A four-helix minibinder against SEC14-like protein 2 from Orchesella cincta: effects of interface mutations

The site on SEC14-like protein 2 poses a mixed chemical problem. Much of it is greasy, built from prolines, leucines, valines and an isoleucine, and it calls for well-fitted nonpolar side chains. Beside these lie glycines, whose backbone is open to polar partners, and a few polar or positively charged side chains. A binder must therefore bury nonpolar surface without leaving polar groups unpaired. All structures and all effects on binding were computed, the latter from a structure prediction model's own assessment of the interface; nothing was measured.

The target sequence, which may be one domain of the protein, was: MDQAEQMLKENLRWRNQTHAEDWSEFREKYPYNLDTINKQGMPILTGNIGDWDLRAIAISGRSSQFIRYIDMIMEDAAETVTQFDFLVNMDNYNVITQGCGQCLQFYIALVNGGENHYPGLADKIVLINSPPIFGLVLQVIRPLMSRTTRESLKVLGQDKTQWTKVLWSIAERSQLRPEFGGTYRRKGE

The starting minibinder, 84 residues long, was: SDDEELIEQLSEDQREFVKAFARFFRDLMRELKKAKDPEERRRIKREHKKFFDELVDDFAKENGGEDDQELVKMAAYLFEWAMN

Predicted starting complex, target first:
Amino acid sequence: MDQAEQMLKENLRWRNQTHAEDWSEFREKYPYNLDTINKQGMPILTGNIGDWDLRAIAISGRSSQFIRYIDMIMEDAAETVTQFDFLVNMDNYNVITQGCGQCLQFYIALVNGGENHYPGLADKIVLINSPPIFGLVLQVIRPLMSRTTRESLKVLGQDKTQWTKVLWSIAERSQLRPEFGGTYRRKGE
Amino acid sequence: SDDEELIEQLSEDQREFVKAFARFFRDLMRELKKAKDPEERRRIKREHKKFFDELVDDFAKENGGEDDQELVKMAAYLFEWAMN
């Protein structure tokens, strides 16, 4: 039996479907950035996830599509490299739009870094500006994370001095946007 | 761990509530996964509903601030999801 072959065939089918989808609406509503690099020259994926209305996705019945969107983001981050760093800004976290039970699957997908399709690609996963109340979510989902994810995950609170020290150890300030403690601006921004 | 550091910023009562709810939530999900038929699932849900209500009532009795209400609201959302 060839579980590896079956897994490969399913991965190829999934990639073909994902590349064929029109993601323009999701990219507008749930934006991310992938245009900077860490001190090892690997991509930095960033997202202001606290601004994403996750409840709206679940209520509209688009949860499966959104999971594929998250996987597409991870594929973009891993296109030419073996690993990347993922930085998540939790500023503006809102219990109504982001604290729903259905939101758990989205948080699990984000922190697992697309491990179902791209094992071991996220090197460091760093959350900043996490409100203390988000600790409830983390306490609930930690047993559901893989060991690799738990070892890669670092959750930082709202003390800017503390989280900038961590991010500055990962990347030059010129490679971090202002909301991540840096000076990077895309040309024309 | 990082989640323990985060919840240390909560009040003592809020921390106790978060830890108690997390244990409760994990137990509920575990028991629902093990349930063999719909009757057992309904029994599990009734018992956990009672416990959740008591947990919230005990907390809310002495904790009525805006942050306390948000914490209870989030726990209720998670509980509702598990129950459906």

In the starting model, three binder helices met the target. Asp2, Asp3, Leu6, Ile7 and Gln9 of helix 1 lay near target residues 130 to 142 and the strand at 153 to 155. Val18, Phe21, Ala22, Phe25 and Arg26 of helix 2 faced target Leu136, Gln139 and Val140. Leu71, Met74, Tyr77, Leu78 and Trp81 of helix 4 covered target Val95, Leu104, Ile133 and Leu136. Each mutant below was built on the baseline, meaning the best design so far.

1. The first mutant carried Phe25Glu. Phe25, on helix 2 of the binder, packed against target Leu104 and Val140. Phe25Glu and predicted binding to the target: the direction was downward, and the baseline was kept. Glu25 still touched Val140 but lost Leu104. The likely reason is that a charged side chain is poorly suited to a nonpolar patch that had held an aromatic ring.

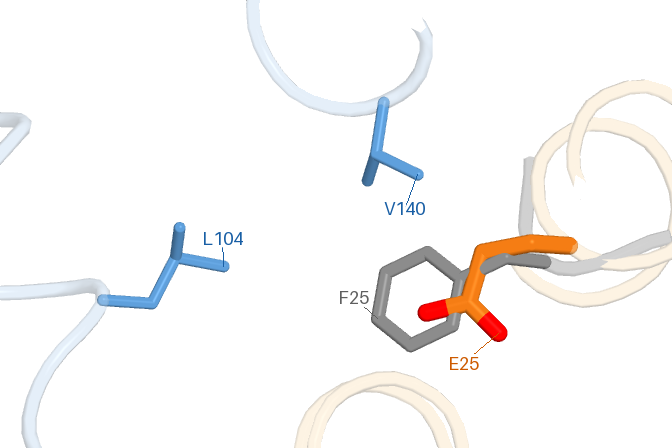
Close-up of Phe25Glu, with the old side chain in gray, the new one in orange and target residues Leu104 and Val140 in blue. Only one of the repeated predictions is pictured each time, with dashes for its possible hydrogen bonds; only those that persist from model to model count as bonds in the text.

2. The next mutant carried Tyr77Asn. Tyr77, on helix 4 of the binder, packed against target Val95. Substitution Tyr77Asn, predicted standing against the baseline: it outperformed it, and became the new baseline. The Asn77 side chain formed a hydrogen bond to the backbone of target Gly99 and packed on Cys100. A compact polar amide probably suited this glycine-containing stretch, where backbone is exposed, better than a bulky ring.

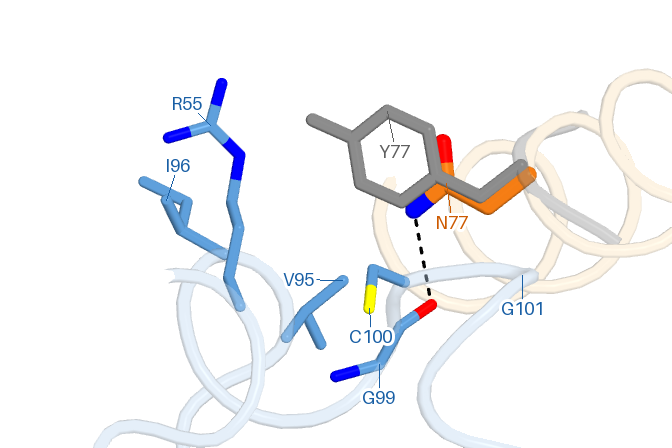
Close-up of Tyr77Asn with target residues Arg55, Val95, Ile96, Gly99, Cys100 and Gly101.

3. This mutant combined Val18Ala on helix 2 with Glu70Tyr on helix 4. In the baseline, binder Val18 packed on target Leu136 and Gln139, and binder Glu70 on target Val95. As far as predicted binding to the target went, the pair was strongly detrimental, and the baseline stayed. Ala18 only grazed Leu136, whereas Tyr70 kept Val95 and added Ile133. The shrunken nonpolar contact at position 18 may have contributed, but the two mutations were not separated.

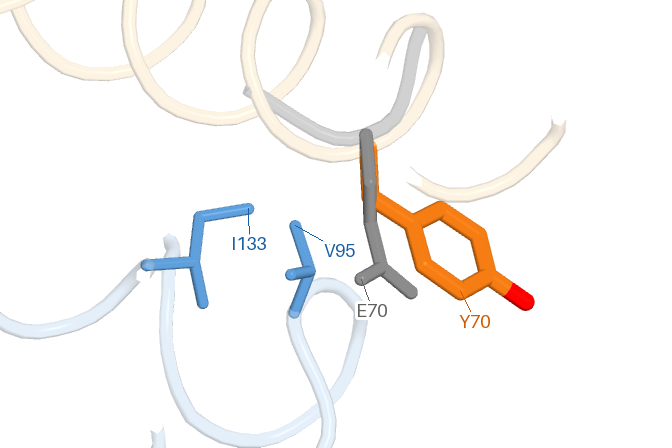
Close-up of Glu70Tyr with target residues Val95 and Ile133.

4. Asn77Tyr and Trp81His were made together on helix 4. Binder Asn77 held its hydrogen bond to the Gly99 backbone and its contact with Cys100, while binder Trp81 packed on target Gly101, Gln102 and Leu104. Asn77Tyr with Trp81His and predicted binding to the target: the direction was steeply downward, and neither mutation was carried forward. The model gave no reliable placement for either new side chain. Asn77Tyr alone would only have undone the earlier gain, so the larger fall suggests that replacing the big aromatic Trp81 also had a cost.

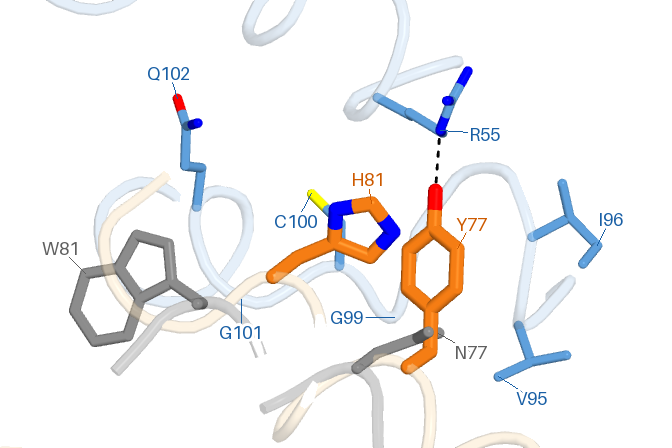
Close-up of Asn77Tyr and Trp81His with target residues Arg55, Val95, Ile96, Gly99, Cys100, Gly101 and Gln102.

5. Asp3Tyr and Glu4Gln changed the start of helix 1. Binder Asp3 packed on target Leu138 and Arg142, hydrogen-bonded to Gln139 and formed a salt bridge with Arg142; binder Glu4 made only marginal contact with Gln139. Substitutions Asp3Tyr and Glu4Gln, predicted standing against the baseline: they underperformed it, and the baseline stayed. Tyr3 packed on Leu138, Gln139, Arg142 and Val155 and kept a hydrogen bond to Gln139, but Gln4 had no lasting contact and neighboring Asp2 lost Val155. Loss of the negative charge opposite Arg142 is a plausible cause, though the pair was not split.

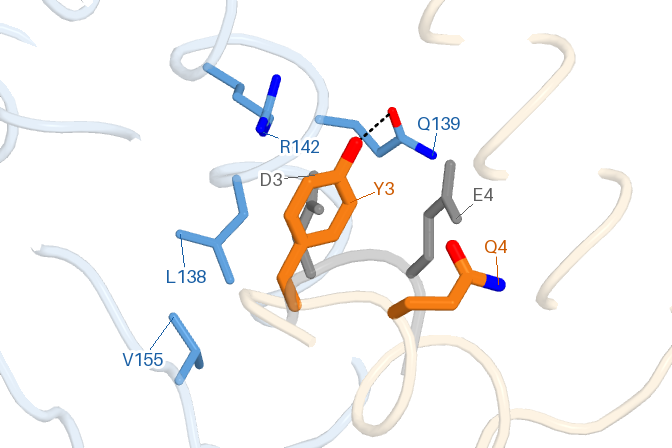
Close-up of Asp3Tyr and Glu4Gln with target residues Leu138, Gln139, Arg142 and Val155.

6. Ser1Gln altered the binder's first residue, in the loop before helix 1, where Ser1 made only a fleeting contact with target Arg142. As far as predicted binding to the target went, Ser1Gln was neutral, and the baseline was retained. Gln1 made no stable contact with the target. Little was touched before or after, which probably explains the small effect.

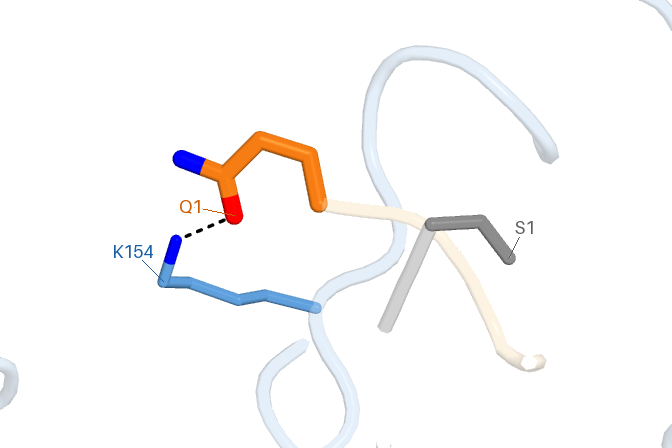
Close-up of Ser1Gln, the old binder laid onto the new pose, with target residue Lys154.

7. Asn77Tyr was paired here with Trp81Leu. As before, binder Asn77 bonded to the Gly99 backbone and packed on Cys100, and binder Trp81 covered target Gly101, Gln102 and Leu104. Asn77Tyr with Trp81Leu and predicted binding to the target: the direction was steeply downward, and the baseline did not change. Tyr77 packed on Gly101, and Leu81 kept only Leu104; Asp3 also lost its hydrogen bond to Gln139. Leucine is nonpolar but smaller than tryptophan, so lost coverage at position 81 probably added to the cost of losing Asn77.

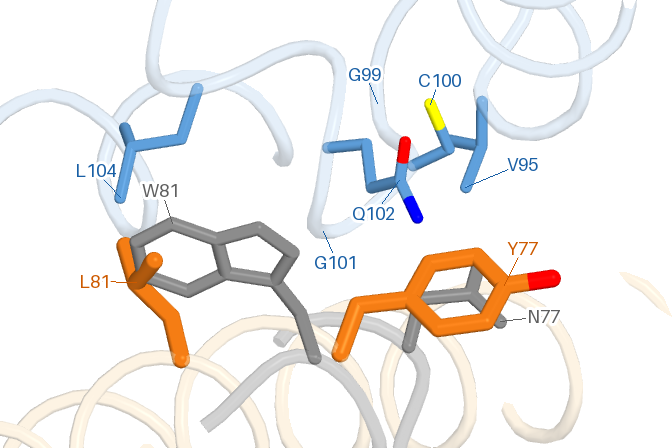
Close-up of Asn77Tyr and Trp81Leu with target residues Val95, Gly99, Cys100, Gly101, Gln102 and Leu104.

8. Ile7Thr was a single mutation on helix 1, where binder Ile7 packed against target Gly135. Substitution Ile7Thr, predicted standing against the baseline: it underperformed it by a wide margin, and Ile7 was kept. Thr7 held no stable contact, and the hydrogen bond from Asp3 to target Gln139 disappeared. The smaller, more polar side chain probably filled this nonpolar contact poorly.

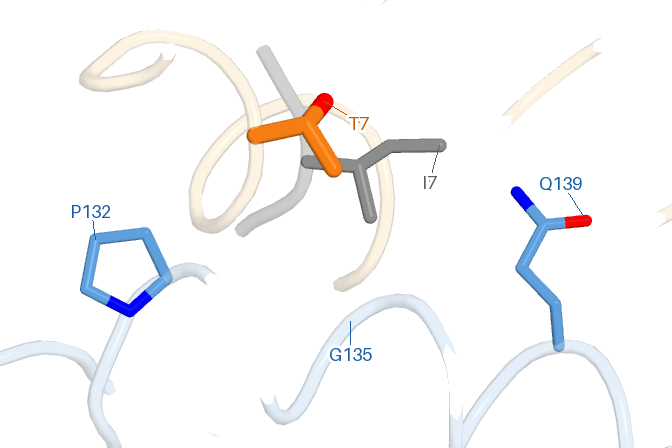
Close-up of Ile7Thr with target residues Pro132, Gly135 and Gln139.

9. Ala22Gln enlarged a small residue on helix 2. Binder Ala22 packed on target Gln139. As far as predicted binding to the target went, Ala22Gln was detrimental, and the baseline stayed. Gln22 kept the packing and added a hydrogen bond to Gln139, and Met74 and Leu78 gained contacts. Against this, Asp3 lost its hydrogen bond to Gln139, Phe21 lost Val140 and Trp81 lost Gln102. The longer side chain may have disturbed its surroundings, but the contacts alone do not settle the matter.

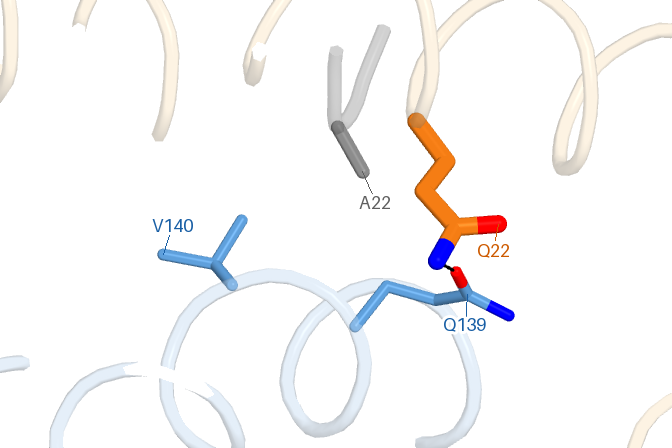
Close-up of Ala22Gln with target residues Gln139 and Val140.

10. Met74Leu and Ala75Gly were made together on helix 4. Binder Met74 packed on target Tyr93, Val95 and Ile133; binder Ala75 just brushed Leu136. Met74Leu with Ala75Gly and predicted binding to the target: the direction was upward, and the double mutant became the new baseline. Leu74 gave up Tyr93, kept Val95 and Ile133, and added Gly99, Leu136 and Val137, while Gly75 still just brushed Leu136. The compact nonpolar leucine may have fitted this patch better, but the share due to Ala75Gly is unknown.

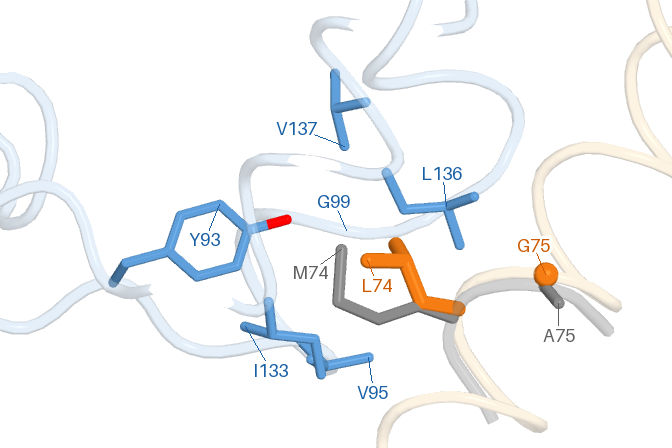
Close-up of Met74Leu and Ala75Gly with target residues Tyr93, Val95, Gly99, Ile133, Leu136 and Val137.

11. Lys19Tyr on helix 2 was combined with Asp67Gln on helix 4; neither binder residue had a stable target contact. Substitutions Lys19Tyr and Asp67Gln, predicted standing against the baseline: they matched it, and neither was adopted. Tyr19 packed on target Gln139 and Gln67 on Ile133, while Lys73 gained Val95. Glu70 lost Ile133, however, and Leu74 lost both Val95 and Ile133, so new contacts may simply have offset old ones.

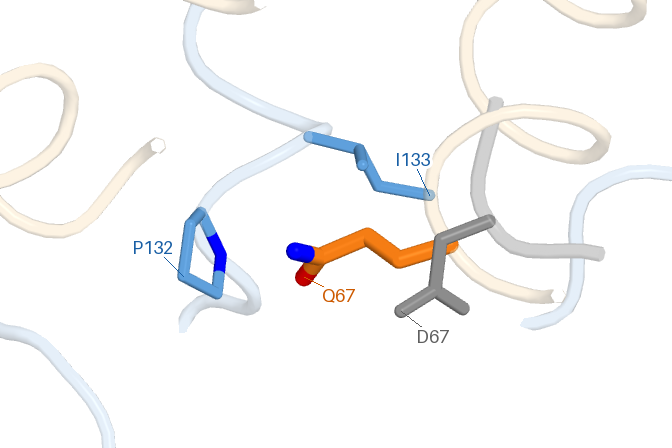
Close-up of Asp67Gln with target residues Pro132 and Ile133.

12. Lys19Tyr returned with Phe25Lys, both on helix 2. Binder Lys19 had no stable contact, and binder Phe25 packed on target Val140. As far as predicted binding to the target went, the pair was strongly detrimental, and the baseline stayed. Neither new side chain was placed with confidence. Lys19Tyr had just been tolerated in other company, so the positive charge brought to a nonpolar patch by Phe25Lys is the likelier cause.

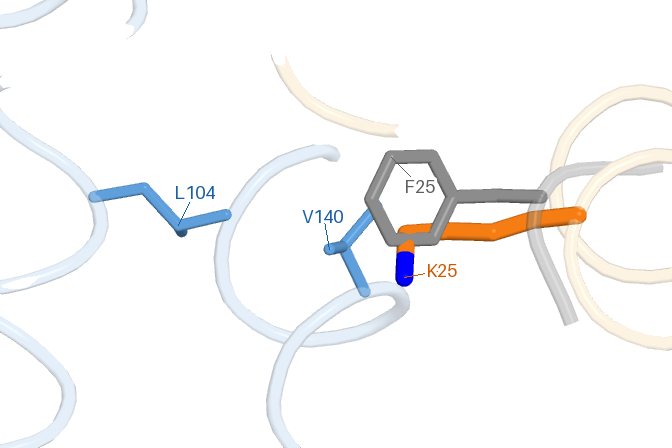
Close-up of Phe25Lys, the mutant laid onto the earlier design's pose, with target residues Leu104 and Val140.

13. Glu70Tyr was combined with Asn77Lys on helix 4. Binder Glu70 packed on target Val95 and Ile133, and binder Asn77 bonded to the Gly99 backbone and packed on Cys100. Glu70Tyr with Asn77Lys and predicted binding to the target: the direction was steeply downward, and both were dropped. The model placed neither new side chain reliably. Asn77Lys replaced a compact amide with a long charged chain, a plausible cost, but Glu70Tyr cannot be excluded.

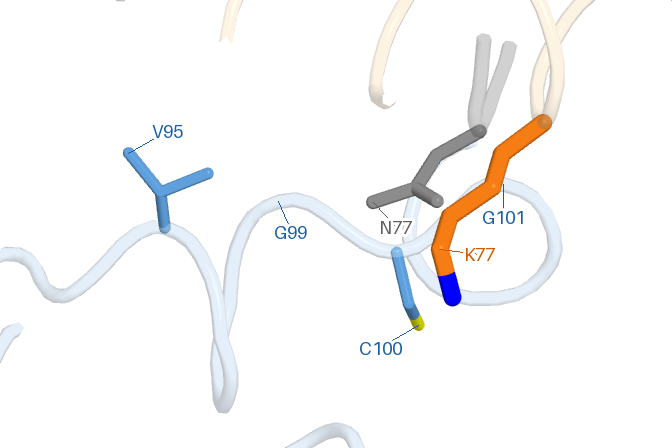
Close-up of Asn77Lys with target residues Val95, Gly99, Cys100 and Gly101.

14. Ser1Asp was paired with Asn77Gln. Binder Ser1 had no stable contact; binder Asn77 made its usual hydrogen bond to the Gly99 backbone and packed on Cys100. Substitutions Ser1Asp and Asn77Gln, predicted standing against the baseline: they underperformed it, and the baseline held. Asp1 remained without stable contact. Gln77 kept both Asn77 contacts and added a hydrogen bond to the Val95 backbone, but Glu70 lost Val95 and Ile133. The longer amide may have fitted less well, though its own contacts do not show why.

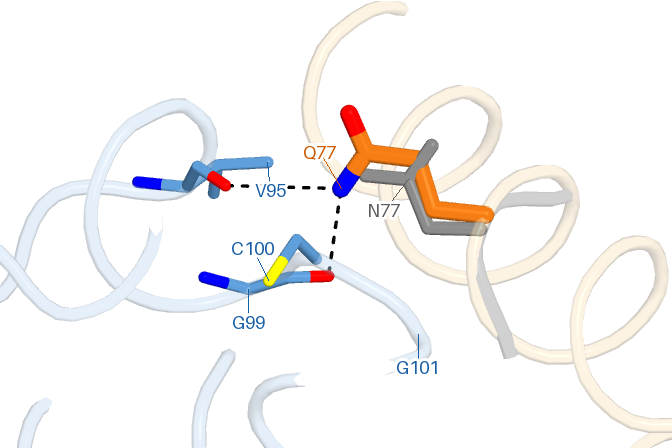
Close-up of Asn77Gln with target residues Val95, Gly99, Cys100 and Gly101.

15. Lys19Tyr was then made alone, at a binder position without stable target contact. As far as predicted binding to the target went, Lys19Tyr was neutral, and it was not adopted. Tyr19 packed on target Gln139, and Lys73 gained Val95. These additions, probably at the edge of the interface, brought no predicted benefit.

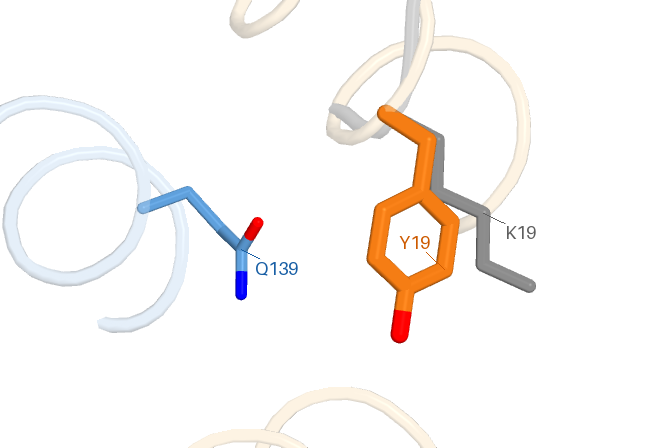
Close-up of Lys19Tyr with target residue Gln139.

16. Lys19Tyr was combined with Arg46Lys on helix 3; neither binder residue had a stable target contact. Lys19Tyr with Arg46Lys and predicted binding to the target: there was no clear direction, and the baseline was unchanged. Tyr19 only skimmed Gln139 and Lys46 touched nothing consistently. Lys73 gained Val95 as Glu70 lost Val95 and Ile133. Arg46Lys also preserved the positive charge, in keeping with its small effect.

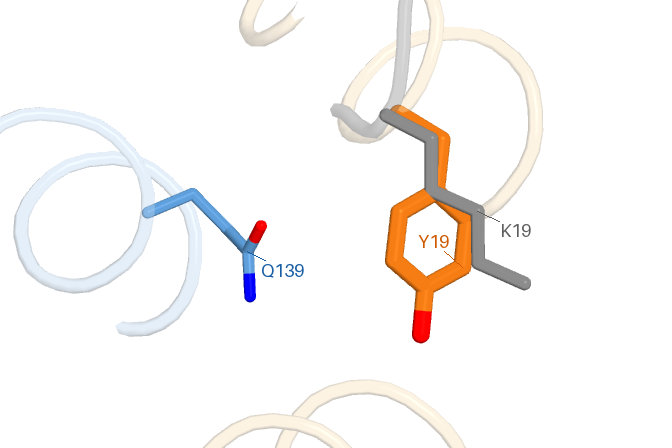
Close-up of Lys19Tyr with target residue Gln139.

The best design overall was the double mutant Met74Leu and Ala75Gly built on Tyr77Asn. It was predicted to bind far better than the starting design, with a confidently modelled interface. Its sequence was: SDDEELIEQLSEDQREFVKAFARFFRDLMRELKKAKDPEERRRIKREHKKFFDELVDDFAKENGGEDDQELVKLGANLFEWAMN

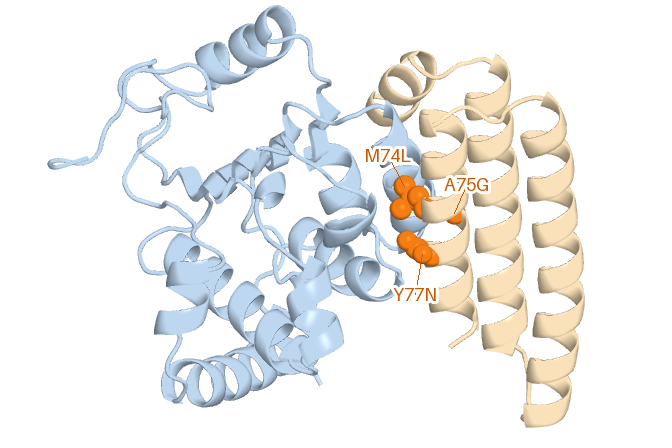
The whole final complex, with the target in pale blue, the binder in pale orange and the side chains that differ from the start as orange spheres.

Taken together, the predictions favored a nonpolar binder face with a few precisely placed polar groups. On helix 1, position 7 needed a nonpolar side chain such as isoleucine against target Gly135; threonine was costly. Asp3 paired with target Arg142, and a negative charge there seems worth keeping, although its replacement was tested only alongside Glu4Gln. On helix 2, position 25 favored phenylalanine beside Val140. Glutamate alone weakened predicted binding, and lysine did so in a pair, so charge of either sign is best avoided. Position 22 favored small alanine over glutamine, and Val18 is a sensible residue to keep, though its loss was never isolated.

On helix 4, position 77 favored asparagine, which reached the Gly99 backbone. Tyrosine was inferior in the direct comparison, while lysine and glutamine appeared only in weaker pairs. Trp81 is best kept as a broad aromatic cover over Gly101, Gln102 and Leu104, with the caution that both replacements came with Asn77Tyr. Leucine at 74 with glycine at 75 was favored as a pair. Glu70Tyr is a doubtful choice, having appeared only in two much weaker pairs. Positions 19 and 46 tolerated change without predicted gain, a reminder that an added contact at the margin need not improve binding.